# A nanobody interface with a phage SWIM-type domain-containing protein

The target was a SWIM-type domain-containing protein from an uncultured Caudovirales phage.

Target sequence: MKDVTMGIEWRTVQLFLEVDGVCEVEIDADNNSKVRCTCKSFSTVARCKHVKHVKKSMSENGGNYSISIPENVDEEEAFAAMGDTKLFRDFIIKYGKVEVLD

Starting nanobody, numbered sequentially along the chain: QVQLVESVGGLVQPGDSLRLSCAASGPLFSVLGIAWFRQVPGKEREFVSHINYDGKTYYADSVEGRFTISRDSAKRTVYLQMNTLAPEDTAAYYCAASNLIFPNPYREEEYNSWGQGTLVTVSS

The two are predicted to dock like this:
Amino acid sequence: MKDVTMGIEWRTVQLFLEVDGVCEVEIDADNNSKVRCTCKSFSTVARCKHVKHVKKSMSENGGNYSISIPENVDEEEAFAAMGDTKLFRDFIIKYGKVEVLD
Amino acid sequence: QVQLVESVGGLVQPGDSLRLSCAASGPLFSVLGIAWFRQVPGKEREFVSHINYDGKTYYADSVEGRFTISRDSAKRTVYLQMNTLAPEDTAAYYCAASNLIFPNPYREEEYNSWGQGTLVTVSS
């Protein structure tokens, strides 16, 4: 258990395609209490449709954001990604489903 | 899709212990959450226990303190150690796996692979 207040370690959990590029929604890797997005709206007013969508899914799933893993993914690659948020981001970019919100 | 095979259950007396095993074959074992559910005939299947990829464990209130779930990654097997068994623990026990990262461990719908089940009988 850590005795020191640390900066949040962010884990990318969902990609969204928008007209100006791809946005990433990130969740606090330690406790799922914080959610943020890389989109312009979130950086401006700390709210966006992407975070709203992800939070709704979490509330419907006991606070978790569940992510499907394709069966053809290398097990060693998947396991390594679970232990490192930078590797997990690469994993989600490679294998994750990109969503489009209306 | 991972395949799951439960060990043979048994007939035991109240207060006895029994250990079930769930052998997994197929992809992604080390990153999957694995659970045990049980079903009494005529009733709905109910959650018993879950172990996540990182070793975190979850238990139904009715078994917490008596049952222990564990994982042996080298043998690709999950165990359910059942202590202080009572007649109320009589059920078919099922091993289940989720292909989701970060599933809700309590929800039966989150699990997509199931063993055939094994009977545990605790005589009264």

None of the binders was made or tested, and all structures and effects on binding are predictions.

## CDR1 and its neighbouring loops

The first trial applied L28→N + S30→G + V31→I to the starting nanobody, the initial reference. In CDR1, L28 lay against target I69 and E75, S30 hydrogen-bonded to target E75, and V31 touched target A78 and F79. The replacements made a far poorer predicted binder, with no reliable pose. Losing both a hydrophobic side chain and a hydroxyl may have loosened the loop's hold.

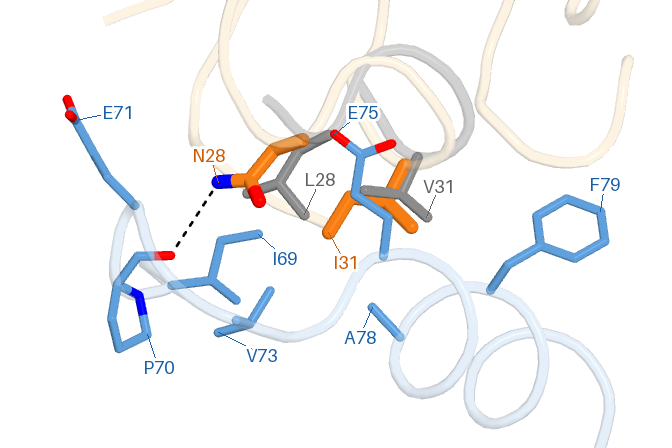
L28→N and V31→I near target I69, E75, A78 and F79, with old side chains gray, new ones orange and target residues blue. Dashes in these pictures mark polar contacts in a single prediction; the description keeps to bonds found in a majority of the models.

Trial 2 was F29→I + F102→Y. Binder F29 only grazed target E75, whereas F102 in CDR3 rested on target R11, I67 and F88. Predicted affinity trailed the reference by a wide margin, and the binder could not be placed with confidence. The contacts do not explain so large an effect.

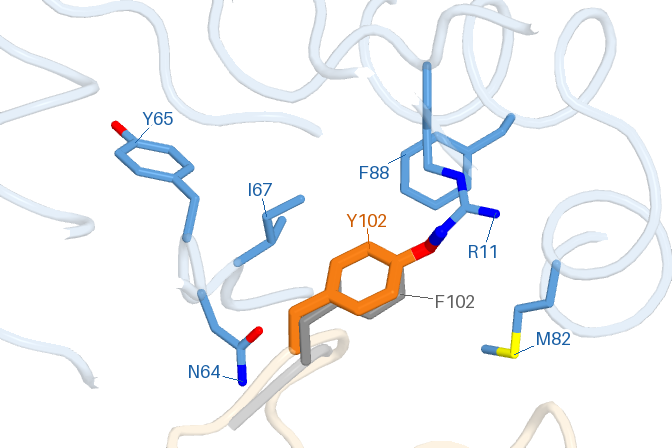
F102→Y beside target R11, I67 and F88.

In trial 3, P27→T + L28→Y + Y53→M changed a proline that brushed target E71 and E75, the adjacent leucine, and a CDR2 tyrosine lying on target M82. The variant sharply reduced predicted binding and gave no dependable complex. Tyrosine may have fitted the leucine's site poorly, though any of the replacements could have been responsible.

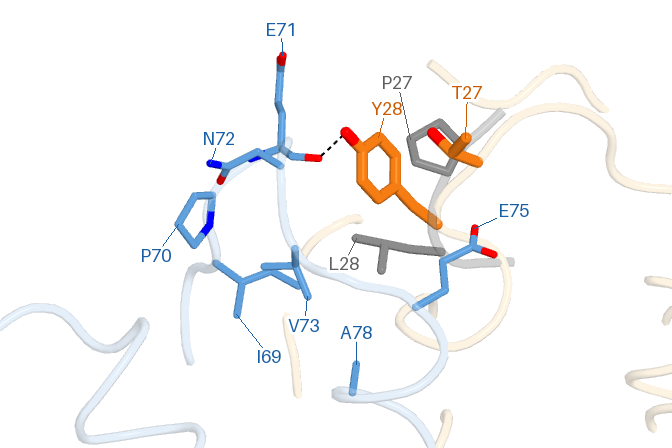
L28→Y and P27→T near target I69, E71 and E75.

Trial 4, Y53→V + N104→Q, altered the binder's contacts with target M82 and N61, respectively. It produced a much poorer predicted binder of uncertain placement. Valine may have been too short to reach the methionine.

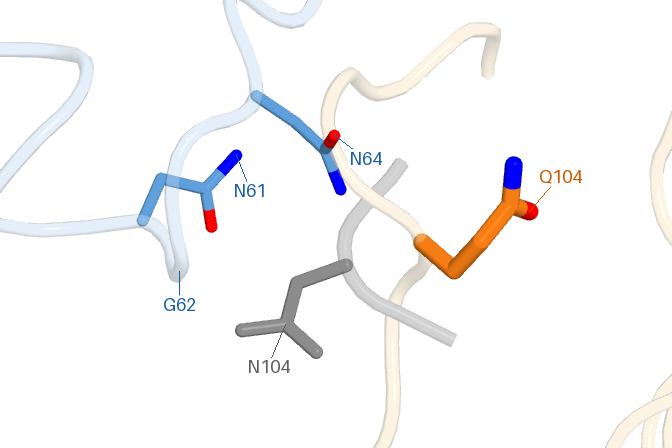
N104→Q, overlaid on the reference pose, near target N61, G62 and N64.

## The helical face and the CDR3 tip

Trial 5 introduced S30→R + I101→Y. Binder S30 touched target E75 and F79, while I101 paired its backbone with target I67 and sat among target I67, I69, M82 and F88. Predicted affinity far exceeded that of the reference, which this variant succeeded. Binder R30 formed a salt bridge with target E76, although the bridge from framework R76 to target E75 disappeared. Y101 kept the isoleucine's contacts, reached target F91 and hydrogen-bonded to the backbone of target A78. Charge complementarity, fuller packing or both could account for the gain.

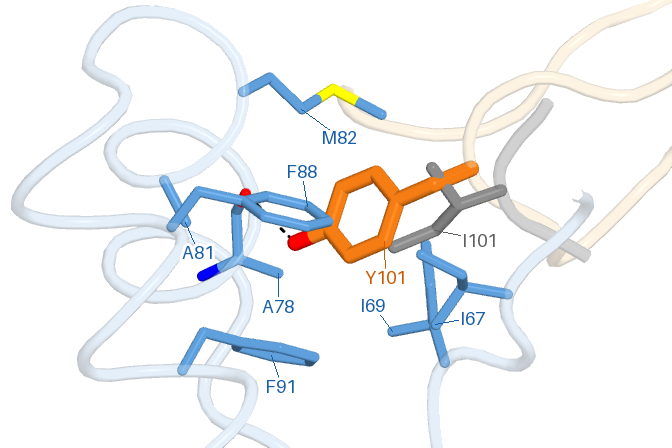
I101→Y among target I67, I69, A78, M82, F88 and F91.

Trial 6 combined Y53→W + F102→R + R107→N, at binder residues that respectively touched target M82, lay on target R11, I67 and F88, and hydrogen-bonded to target N61. The combination reduced predicted binding. W53 spread across target F79, M82 and G83, and R102 turned to hydrogen-bond with target N32 and the backbone of target D28 and A29. However, N107 scarcely reached target N61, and Y101 lost target I69 and A78. These losses may have outweighed the additions.

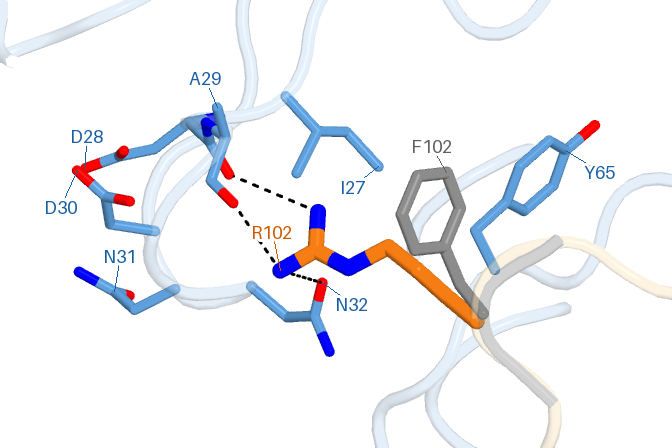
F102→R near target D28, A29 and N32.

Trial 7 was L28→H + F102→D + P103→R. Binder L28 now touched target I69, E71 and E75, F102 retained its nonpolar packing, and P103 made a backbone hydrogen bond to target N64. The result was a far poorer predicted binder with no credible pose. Exchanging hydrophobic side chains for polar ones may have removed packing without supplying a substitute.

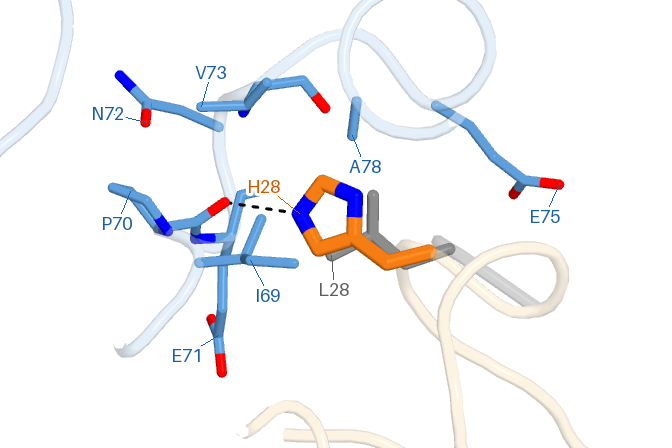
L28→H beside target I69, E71 and E75.

In trial 8, L28→G + N104→S removed the same leucine side chain and shortened an asparagine that only skimmed target N61, G62, N64 and S66. Predicted affinity fell well below the reference, and the pose was unresolved. Since binder N104 made so little contact, the missing leucine was the likelier cause.

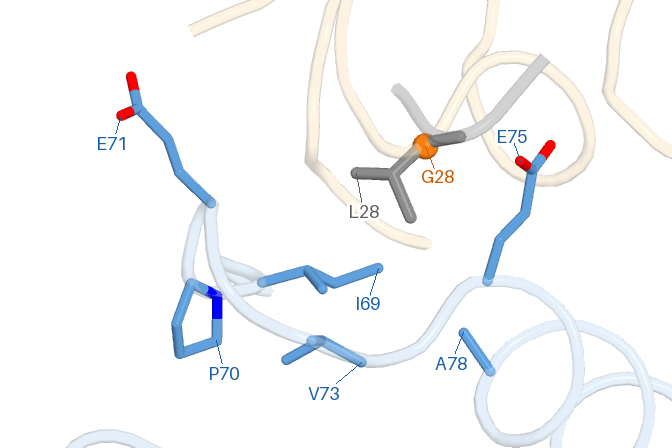
L28→G near target I69, E71 and E75.

Trial 9 introduced L100→Y + F102→R + P103→M. Binder L100 lay along target S66, I67 and S68, followed by F102 on target R11, I67 and F88 and P103 at target N64. The variant improved predicted binding and became the reference. Y100 and M103 kept their predecessors' contacts, while R102 rested on target I27 and hydrogen-bonded to target N32 and the backbone of target D28 and N31. Arginine can donate hydrogen bonds to several carbonyls at once, and removing the proline may have helped the loop position it.

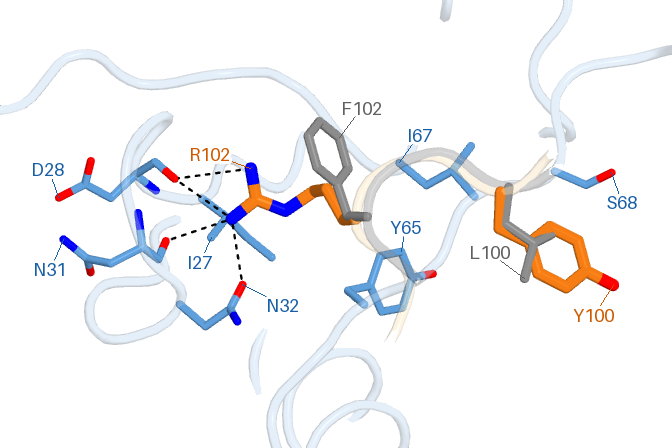
F102→R and L100→Y with target I27, D28, N31, N32, I67 and S68.

Trial 10, Y53→L + Y100→L + R102→T, changed the binder side chains on target M82, on target S66 to S68, and in the polar site around target N32. It made a much poorer predicted binder that could not be reliably positioned. Leucine had served at position 100 before, so suspicion fell on the lost ring at 53 or threonine's short reach at 102.

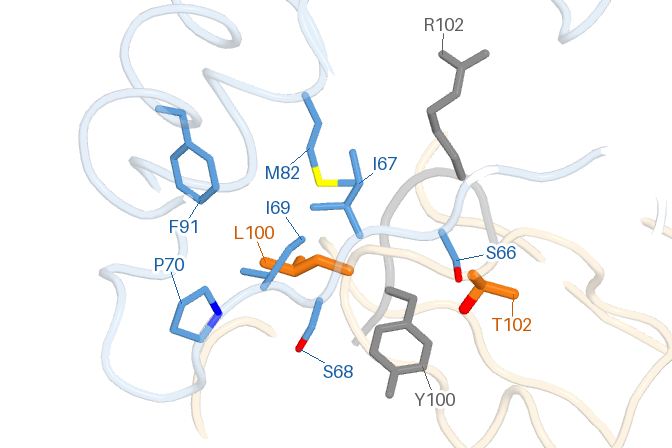
R102→T and Y100→L, overlaid on the reference pose, near target S66, I67 and S68.

Trial 11 was P27→N + N99→Y + R102→E. Binder P27 was peripheral, N99 hydrogen-bonded to the backbone of target I69 through both main chain and side chain, and R102 engaged the site around target N32. Predicted affinity lagged far behind the reference, without a trustworthy pose. Glutamate cannot ordinarily donate hydrogen bonds to carbonyls, and tyrosine probably could not reproduce the asparagine's geometry.

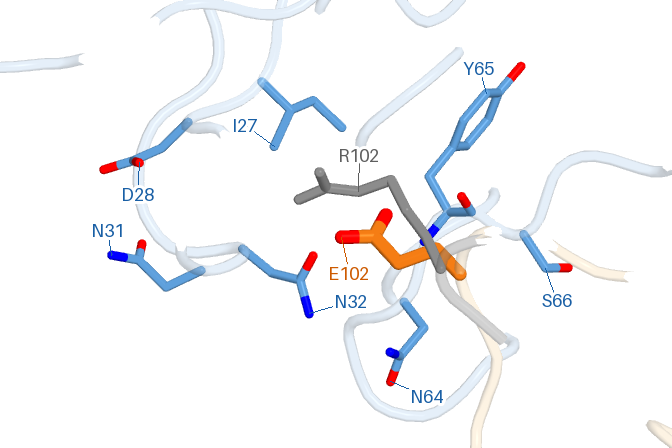
R102→E, overlaid on the reference pose, near target I27, D28, N31 and N32.

## CDR3 along target S66 to I69

Trial 12 applied R30→S + Y100→R + Y101→F. Binder R30 bridged to target E76, Y100 covered target S66 to S68, and Y101 now hydrogen-bonded to target R11 while touching target I67, M82 and F88. The variant lowered predicted binding. S30 hydrogen-bonded to target E75, R100 bonded to target S66 and S68, and F101 lacked the hydroxyl for target R11. The salt bridges from binder positions 30 and 76 were lost, and binder R102 sat close to the like-charged target R11, so poorer electrostatics were a plausible cause.

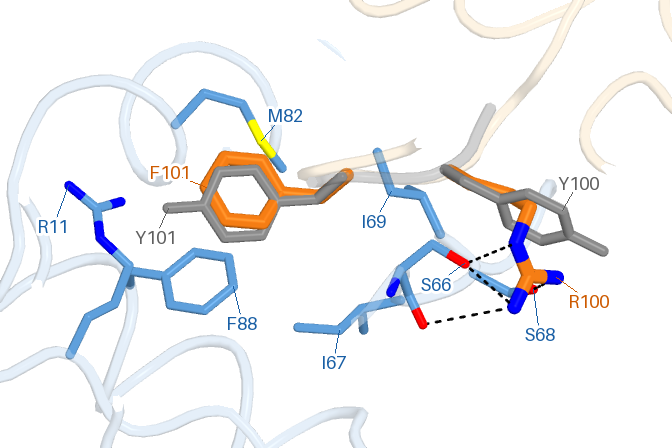
Y101→F and Y100→R near target R11, S66, S68, M82 and F88.

In trial 13, R30→Y + Y53→S + Y100→I replaced the binder's partners for target E76, M82 and S66 to S68. This gave a far poorer predicted binder and no convincing complex. Losing a positive charge and an aromatic contact on the same helical face may have been too costly.

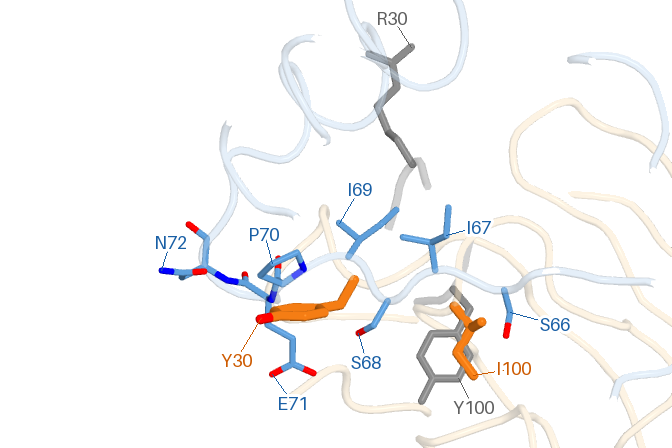
R30→Y and Y100→I, overlaid on the reference pose, with target S66 to N72.

Trial 14, R30→K + Y101→F, made conservative changes to the binder residues that bonded with target E76 and R11. Predicted affinity trailed the reference. K30 preserved the salt bridge and F101 packed broadly, reaching target I69 and F91, but the bond to target R11 was gone. Binder R102 and N104 also lost bonds to the backbone of target N31 and N61, respectively, so a small shift in CDR3 may have contributed.

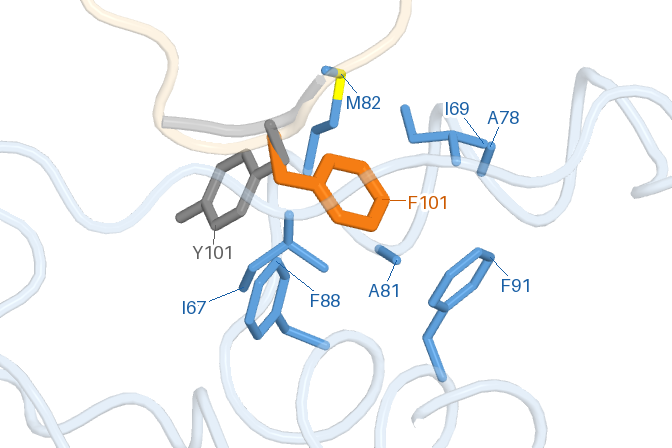
Y101→F among target I67, I69, M82, F88 and F91.

Trial 15, Y100→L + Y101→I, restored the starting residues along target S66 to S68 and against target M82 and F88. It did essentially nothing to predicted binding, and the reference was retained. L100 kept the tyrosine's contacts, while I101 maintained the backbone pairing and touched target I69, M82 and F88. Neither ring, nor the bond to target R11, therefore appeared essential.

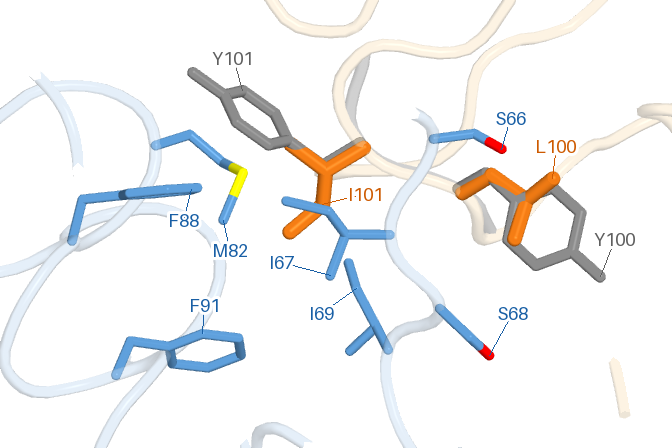
Y101→I and Y100→L with target S66 to I69, M82 and F88.

Trial 16 was N99→S + Y100→W, at the binder asparagine bonded to target I69 and the tyrosine beside it. The pair made a far poorer predicted binder. S99 kept the main-chain pairing but lost the side-chain hydrogen bond, and W100 touched the same residues as tyrosine. The lost bond or the indole's bulk may have mattered, but the contacts hardly explain the size of the drop.

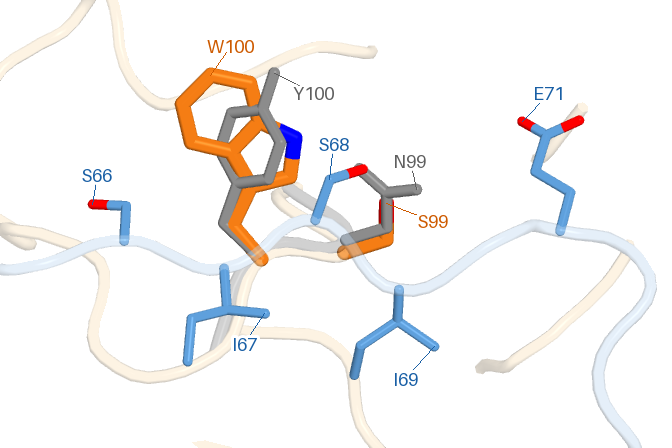
Y100→W and N99→S along target S66 to I69.

## The flanks and centre of the interface

Trial 17 combined Y53→W + Y100→L + R107→N, where the old binder residues touched target M82, S66 to S68, and N61. Predicted affinity exceeded that of the reference, and the variant took its place. W53 covered target F79, M82 and G83, L100 lay on target S66 and S68, and N107 hydrogen-bonded to target N61. Binder Y101 added packing against target R11 and I69. The wider aromatic contact plausibly helped, although it was not tested alone.

This sequence differed from the trial 6 variant only in having methionine rather than proline at binder position 103. That comparison favored methionine, perhaps through loop conformation, since both residues made only a backbone bond to target N64.

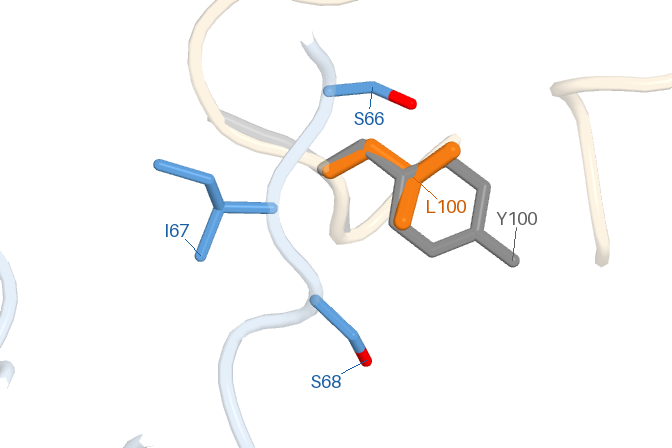
Y100→L beside target S66, I67 and S68.

Trial 18 was R30→Y + Y101→L + N107→Q, affecting the salt bridge to target E76, the packing around target M82 and F88, and the hydrogen bond to target N61. The variant greatly reduced predicted binding and left the pose in doubt. Isoleucine had been tolerated at binder position 101, so the lost charge was a plausible cause, though leucine's different shape or the longer glutamine could also have contributed.

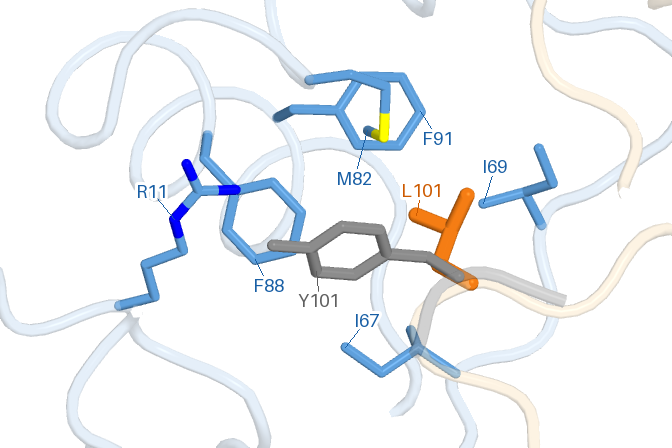
Y101→L among target R11, I67, I69, M82 and F88.

Trial 19, L28→N + R30→G + R102→L, changed the binder residues facing target I69, E76 and N32, respectively. It yielded a far poorer predicted binder with no well-defined pose. The replacements probably weakened CDR1 and the CDR3 tip together.

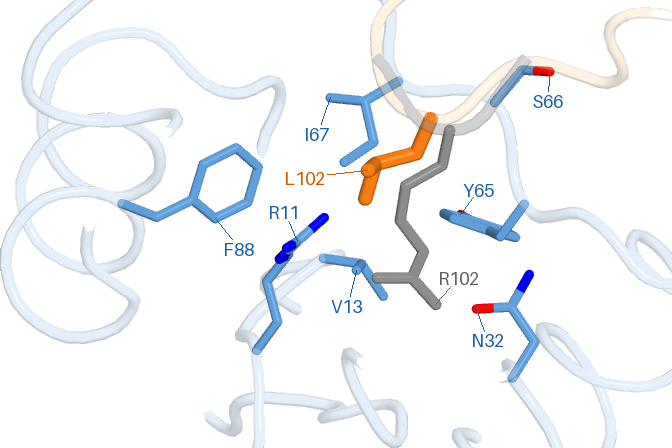
R102→L near target R11, V13, N32 and F88.

## What the target asks of a binder

The best design was the trial 17 variant, carrying S30→R + Y53→W + I101→Y + F102→R + P103→M + R107→N. It was predicted to bind far better than the starting nanobody, with a confidently modelled interface.

Final sequence: QVQLVESVGGLVQPGDSLRLSCAASGPLFRVLGIAWFRQVPGKEREFVSHINWDGKTYYADSVEGRFTISRDSAKRTVYLQMNTLAPEDTAAYYCAASNLYRMNPYNEEEYNSWGQGTLVTVSS

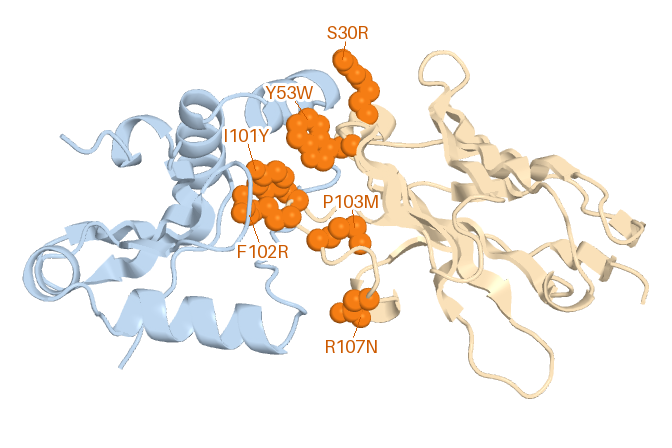
The final complex, with the target pale blue, the binder pale orange and side chains that differ from the start shown as orange spheres.

The predictions favored a CDR3 whose backbone paired with target I67 and I69, with asparagine at binder position 99, leucine or tyrosine at 100, and tyrosine or isoleucine at 101 against target M82 and F88. At the tip they favored arginine at 102, donating hydrogen bonds around target D28 to N32, accompanied by methionine rather than proline at 103. Polar binder residues N104, N107 and E110 engaged target N61.

On the helical face, the preferred binders had leucine at 28 against target I69, arginine at 30 opposite target E76, and a large aromatic side chain at 53 over target M82.

The predictions disfavored variants that replaced binder L28 or N99, removed the charge at 30, put a nonaromatic residue at 53, or placed an acidic or short side chain at 102. Because replacements came in groups, these cautions apply most firmly to the combinations tried.